# Shaping a minibinder against a DUF4365 domain protein

Our target was a DUF4365 domain-containing protein from Cystobacterineae.

Target sequence: MDDHNRKGEFGVAYVSAIAAAAGYMTYRPTPDLDSVDLGIASEADEIEGAPRIELQVKGYSFDFKDGEEFSYPLKQKNYLDLRRRVINPRYLVVVTMPPVGEPWLEQGPEKLILFRCAYYLSLKGYPVTNNENTTSVKVLRKQPFTIEALHKLMQEARAQGLFS

Starting binder: MTLAEALRNAPRDPRVELKEDARGEYLEIAVDDELGQSAAQRERILAAVRELMRVLGGDSPDVVQLR

Co-folded model of the target and the binder:
């Protein structure tokens, strides 16, 4: 498996662990050939809200020094897809990991450790660009994809769906 | 079985915390093994983890570590 595919599999595992711990279902829609996508779903409650969000999950080997943000070169197709208004909200999730040759995953007898962090970004309403290959987007480190963040995103998706 | 499927089927949700130390940020998944059922669920989680490690490492497990 090449490094691109390994980063993608790690990123999906990272985000899926958060989703499972938060109590949500995950599903993998049929992706195009060059991306990894993950859906997160909740079951309907008495209000018949069954929110779903769609994530494009990218692995990124990145050495943080200090900083509040980093730039991610997003493939042009993914940029254009993620900026559109859609019924199920869509987010970019960037999962950072060390360079190859350092552990991404460490298994002990009582715990599993995944290095480093996931961050999310909504591109909804971002401008159309005509770049040939990528459009760089700014990812904020103050927006970690945590259990609490996921609950908030799912509640927003539920509220949005109930008014549609 | 995927890691997400193994976590979802646990009788108690694994404790998942984002932590930071000198190595940087990391996600910690604690597996509760205090009860007999917890031990069986622990083995299901560890089996899913071994499969993920195989997929990530292939013939060269340079990104996975056992402790």
């Amino acid at each position: 498996m090449d490094d691109h595919n390994r980063k993608g599999e790690f990123g999906v595992a990272y985000v899926s662990a958060i989703a499972a711990a938060a109590g949500y279902m995950t599903y993998r829609p049929t992706p195009d050939l060059d991306s990894v996508d993950l859906g997160i779903a909740s079951e309907a409650d008495e209000i018949e809200g069954a929110p779903r969000i769609e994530l494009q999950v990218k692995g990124y080997s990145f050495d943080f020094k200090d900083g509040e943000e980093f730039s991610y070169p997003l493939k042009q197709k993914n940029y254009l897809d993620l900026r559109r208004r859609v019924i199920n909200p869509r987010y970019l999730v960037v999962v950072t990991m060390p360079p190859v040759g350092e552990p991404w995953l460490e298994q002990g007898p009582e715990k599993l450790i995944l290095f480093r962090c996931a961050y999310y970004l909504s591109l909804k309403g971002y401008p159309v660009t005509n770049n040939e290959n990528t459009t760089s987007v700014k990812v904020l480190r103050k927006q970690p994809f945590t259990i609490e963040a996921l609950h908030k995103l799912m509640q927003e998706a539920r509220a949005q769906g109930l008014f549609s | 079985m995927t890691l997400a499927e193994a976590l979802r089927n646990a009788p108690r949700d694994p404790r998942v915390e984002l932590k930071e130390d000198a190595r940087g940020e990391y996600l910690e998944i604690a597996v509760d093994d205090e009860l007999g059922q917890s031990a069986a669920q622990r083995e299901r989680i560890l089996a899913a983890v071994r499969e993920l490690m195989r997929v990530l490492g292939g013939d060269s497990p340079d990104v996975v570590q056992l402790r």

Every structure and outcome you will meet here was computed, and none was measured at the bench.

## The binder's strands and the loop before the third

We began with L18A, which on this prediction would make binding weaker. In the binder's first strand, Leu18 had rested against the target's Cys117. Alanine made no lasting contact, probably because it was too short to reach.

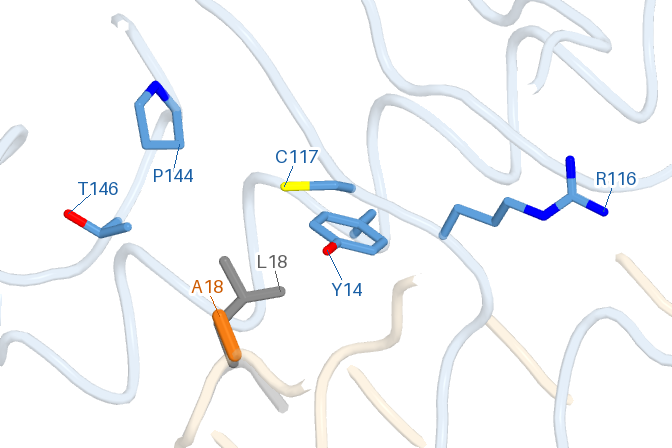
L18A near the target's Cys117 and Pro144, with the old side chain gray, the new one orange and target residues blue. Each close-up shows one of several predicted models, with close polar atoms joined by dashes; the text counts only contacts that most of the models share.

After V63I, V64I and R67V, the modelled interface was plausibly as stable as the baseline's. Binder position 63 traded the target's Val100 for Arg6, and 64 still only grazed it. Position 67 lost its salt bridge to the target's Glu106. The backbone hydrogen bonds survived, which suggests they mattered more along this third strand than these side chains did.

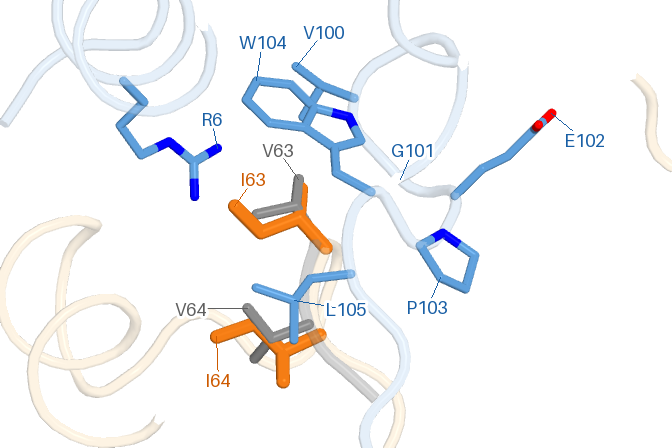
V63I and V64I beside the target's Arg6, Val100, Trp104 and Leu105.

The L18V, R42M and D62W form was predicted to grip far less tightly. The binder's Leu18 had touched the target's Cys117, and its Asp62 had paired with the target's Arg6, while position 42 had no regular partner. No reliable complex emerged, so we could not single out a cause.

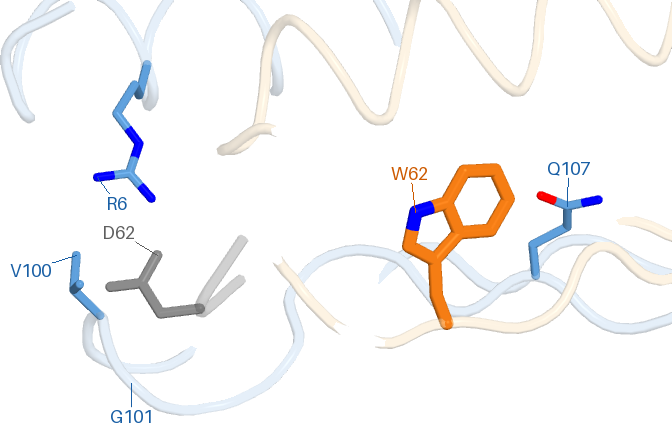
D62W, laid onto the earlier pose, near the target's Arg6, Val100 and Gly101.

## The second strand and its surroundings

Next came I29H, predicted to make binding much weaker. The binder's Ile29 had lain against the target's Leu112 and Leu114, with backbone hydrogen bonding to Leu112. With histidine, the binder found no convincing placement. A polar ring presumably suited those greasy neighbours poorly.

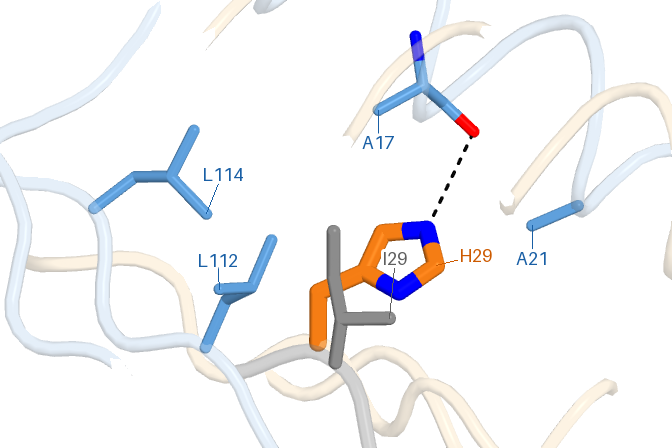
I29H among the target's Ala17, Ala21, Leu112 and Leu114.

With L7K, E28K and D33S, the computed interface was plausibly less stable. Binder positions 7 and 33 held no steady contact before or after. Position 28 still touched the target's Lys111, but lysine could not keep glutamate's salt bridge. That was a likely cost, although the third strand also lost backbone bonds.

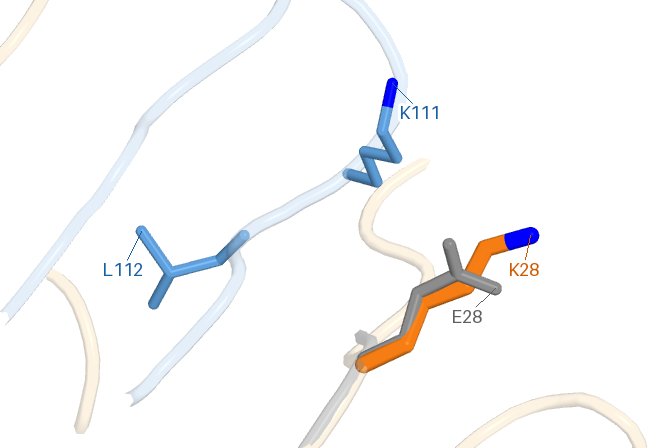
E28K beside the target's Lys111 and Leu112.

The form carrying L27Y, E28Q and R42Y had a much looser predicted grip. The binder's Leu27 had nestled among the target's Tyr14, Ile18 and Leu114. Tyrosine may have crowded that spot, and glutamine removed the charge facing the target's Lys111. Without a trustworthy structure, both remained guesses.

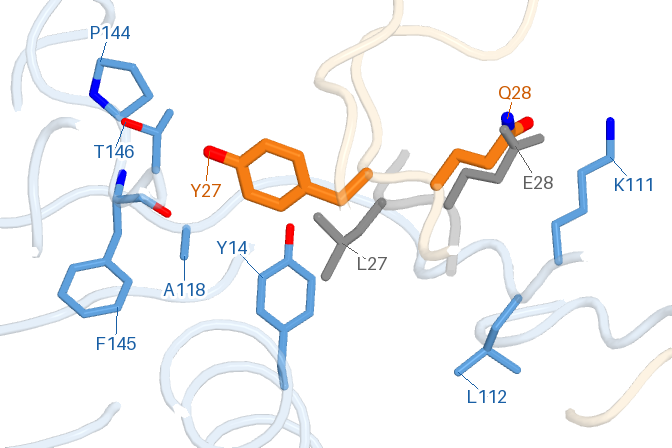
L27Y and E28Q near the target's Tyr14, Lys111 and Pro144.

Y26D, L46E and R67I would, on this prediction, make binding far weaker. The binder's Tyr26 had covered the target's Ile113 and Phe115, a poor setting for aspartate. Its Arg67 had paired with the target's Glu106, and its Leu46 had no steady partner. The complex could not be modelled reliably, leaving the blame undivided.

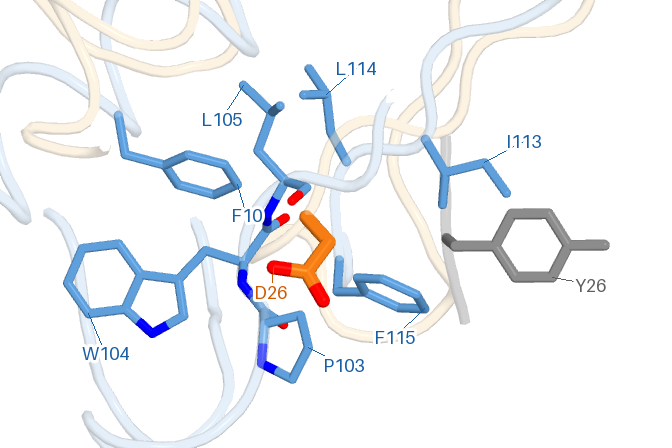
Y26D, laid onto the earlier pose, near the target's Ile113 and Phe115.

After E25Q, Y26I and L52F, the predicted interface was much less stable. Glutamine could not reproduce the salt bridge from the binder's Glu25 to the target's Arg141, and isoleucine removed the ring at 26. Phenylalanine added bulk where the binder's Leu52 had met the target's Ala13 and Leu105. Any of these might explain why no clear arrangement appeared.

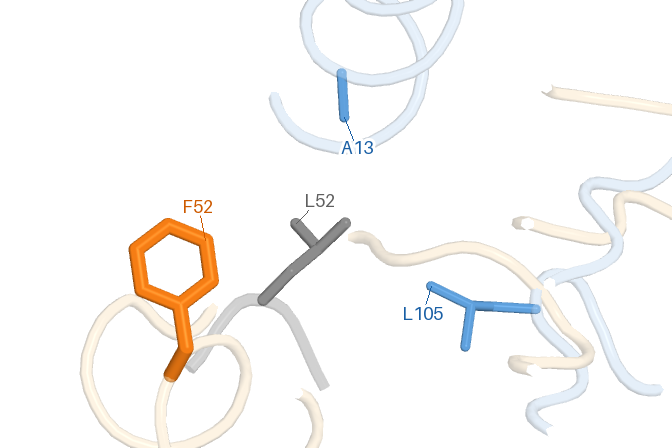
L52F, laid onto the earlier pose, beside the target's Ala13 and Leu105.

## Loop position 62 and strand position 25

The D62Y form was predicted to grip far more tightly, and it became the baseline. Aspartate had offered only a salt bridge to the target's Arg6. Tyrosine lay against the target's Arg6, Val100, Gly101 and Trp104, and hydrogen-bonded to Gly101's backbone. It also took up backbone pairing with Trp104 and Leu105, previously the job of the binder's Val63. The gain probably came from a ring that filled this site while still offering a polar group.

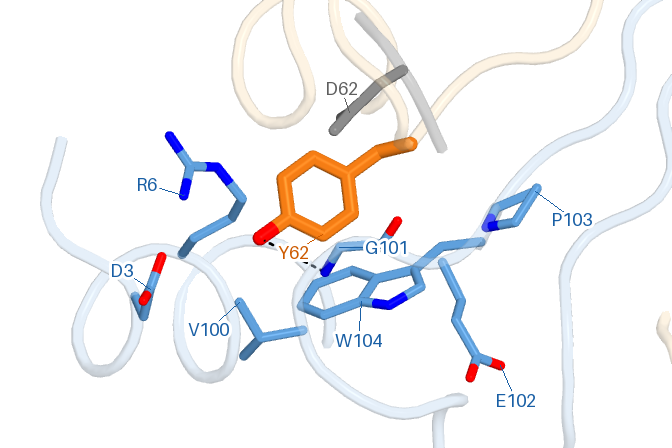
D62Y, with the old binder laid onto the new pose, among the target's Arg6, Val100, Gly101 and Trp104.

E25D would make predicted binding about the same, so the baseline kept glutamate. The shorter acid still touched the target's Cys117, hydrogen-bonded to Tyr119 and paired with Arg141. Apparently either length could deliver the charge.

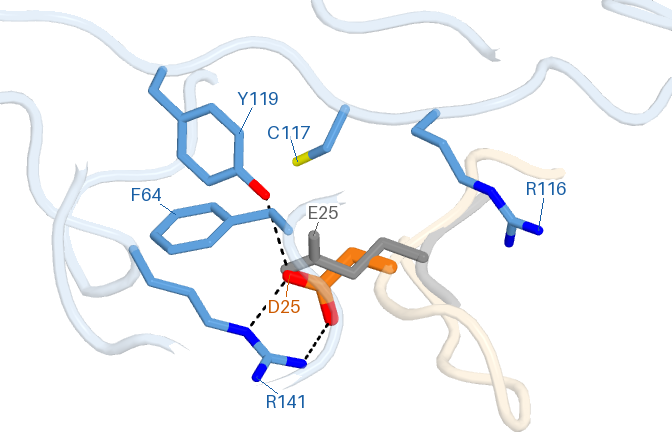
E25D facing the target's Cys117, Tyr119 and Arg141.

With P11L, D13E and E25H, the modelled interface was plausibly less stable. Binder positions 11 and 13 gave up only glancing contacts. His25 stayed against the target's Cys117 but lost the links to Tyr119 and Arg141, the likeliest cost, even though the binder's Glu20 now reached Arg141.

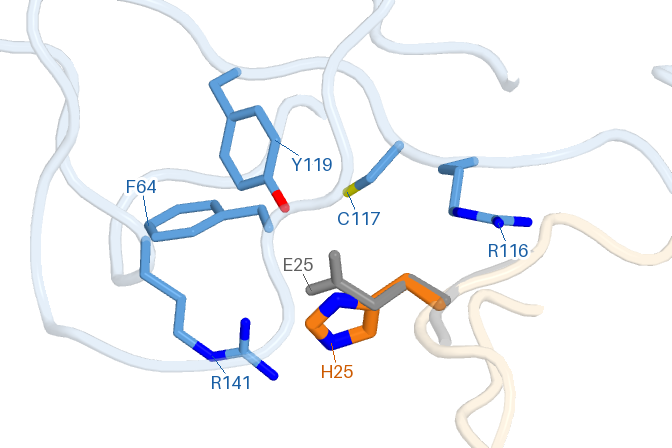
E25H facing the target's Cys117, Tyr119 and Arg141.

## The helices and neighbouring positions

The L7M, R44A and L66F form was expected to grip far less tightly. In the baseline, the binder's Leu7 had touched the target's Gln155, Arg44 had met its Met25 and Glu43, and Leu66 had run along its Glu106 and Gln107. Alanine could not keep the salt bridge to Glu43, but with no dependable complex, the cause stayed open.

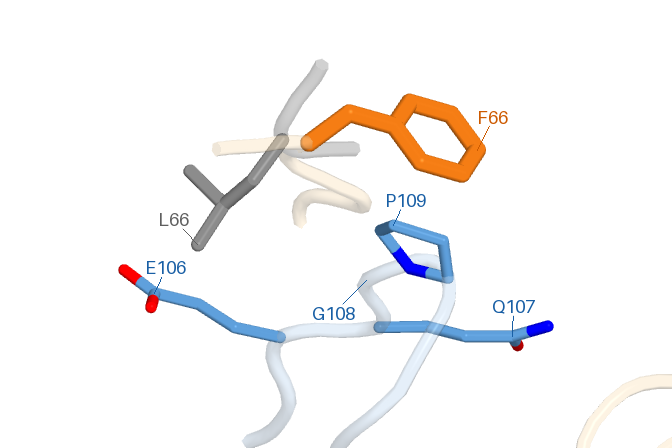
L66F beside the target's Glu106, Gln107 and Gly108.

V31A, I45V and L56V would, on this prediction, make binding stronger, and all three entered the baseline. The binder's Ala31 kept backbone bonding to the target's Glu110 but left Leu112. Its Val45 still met the target's Ala20 and Ala21. Its Val56 kept the target's Phe10 and Leu105 while releasing Arg6 and Trp104. Elsewhere, the binder's Arg12 gained a salt bridge to the target's Glu110. Smaller side chains may have eased the fit, but the contacts did not clearly explain the gain, and no change was tested alone.

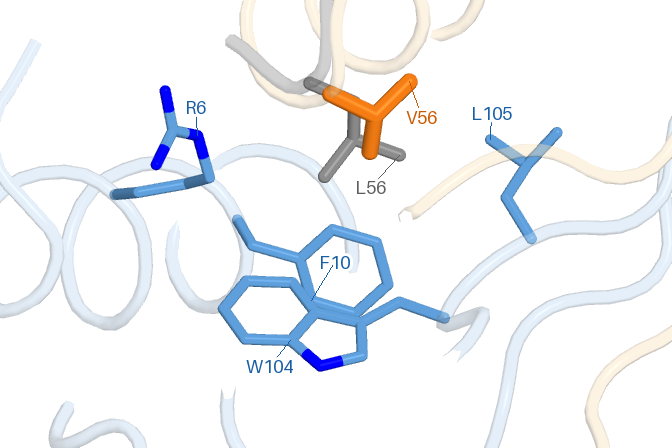
L56V among the target's Arg6, Phe10, Trp104 and Leu105.

After E25W, Q41M and Y62K, the computed interface was much less stable. The binder's Trp25 lost the polar links to the target's Tyr119 and Arg141. Its Met41 touched the target's Ala21 without glutamine's hydrogen bond, and its Lys62 held none of tyrosine's contacts. Those losses probably added up.

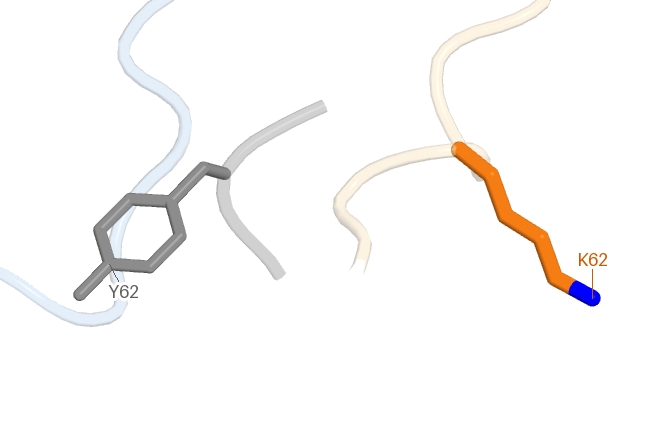
Y62K, with the old binder laid onto the new pose and no target residue close enough to draw.

The M1G, Q41E and L52A form had a far looser predicted grip. The binder's first residue lost backbone bonding to the target's Glu110, and position 41 lost its bond to the target's Ala21. The binder's Leu52 had sat among the target's Phe10, Ala13 and Leu114, whereas alanine only brushed the last two. It may have left a hollow, though this step could not separate the three changes.

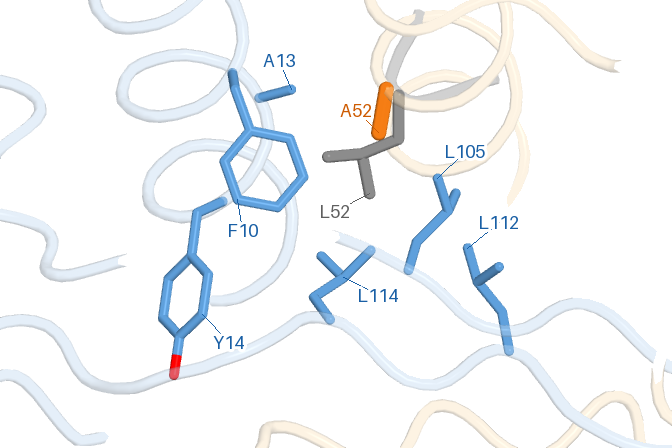
L52A among the target's Phe10, Ala13 and Leu114.

Y62D, restoring the original residue, would make predicted binding weaker. Tyrosine had by now also hydrogen-bonded to the target's Asp3. Aspartate put a like charge near that residue and, of the former contacts, kept only the target's Val100. This single change supported tyrosine's value directly.

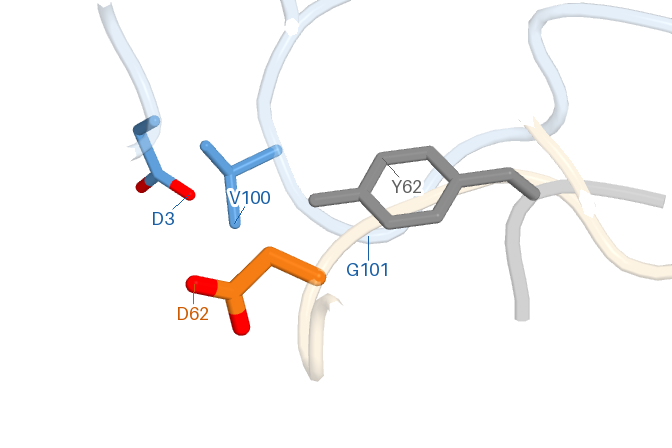
Y62D, with the old binder laid onto the new pose, near the target's Asp3, Val100 and Gly101.

With L52V, the predicted interface was far less stable, and no credible complex formed. Valine is hydrophobic too, but it is shorter and branches nearer the backbone. Perhaps it could not span the target's Phe10, Ala13 and Leu114, or sat poorly in the helix. The steps containing phenylalanine and alanine here were also consistent with a need for leucine's particular shape.

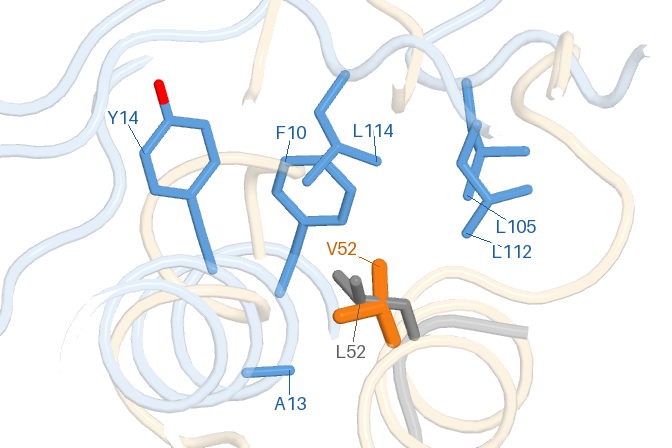
L52V, laid onto the earlier pose, among the target's Phe10, Ala13 and Leu114.

## The whole interface

The best design carried D62Y, V31A, I45V and L56V, and was predicted to bind far better than the start.

Final binder: MTLAEALRNAPRDPRVELKEDARGEYLEIAADDELGQSAAQRERVLAAVRELMRVVGGDSPYVVQLR

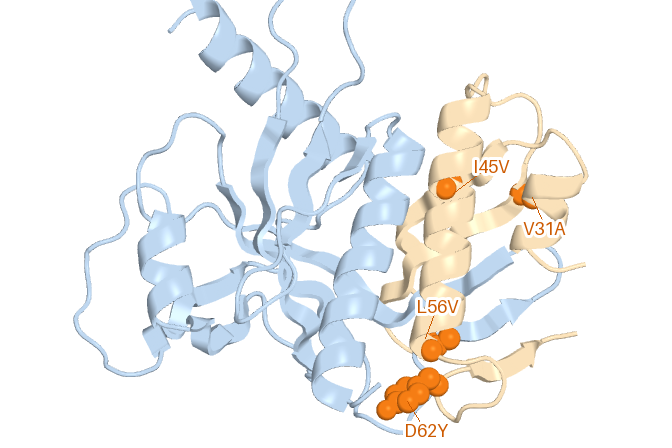
The final complex, with the target pale blue, the binder pale orange and side chains that differ from the start as orange spheres.

So what did this target want? The predictions favored binder strands pairing with the target's backbone at Trp104 to Gln107 and Glu110 to Leu114. The clearest side-chain gain was tyrosine at binder position 62, beside the target's Arg6, Val100 and Trp104. Aspartate did worse there, as did combinations containing lysine or tryptophan.

They also favored well-fitted hydrophobic residues on the binder: leucine at 18 and 52, isoleucine at 29 and, on evidence from combined changes only, Tyr26 and Leu27. The smaller Ala31, Val45 and Val56 helped as a group. Acids at binder positions 25 and 28 appeared to suit the target's Arg141 and Lys111, with either glutamate or aspartate serving at 25.

The predictions argued against shortening the binder's Leu18 or Leu52, putting a polar ring at 29 and, less certainly, giving up those two acids.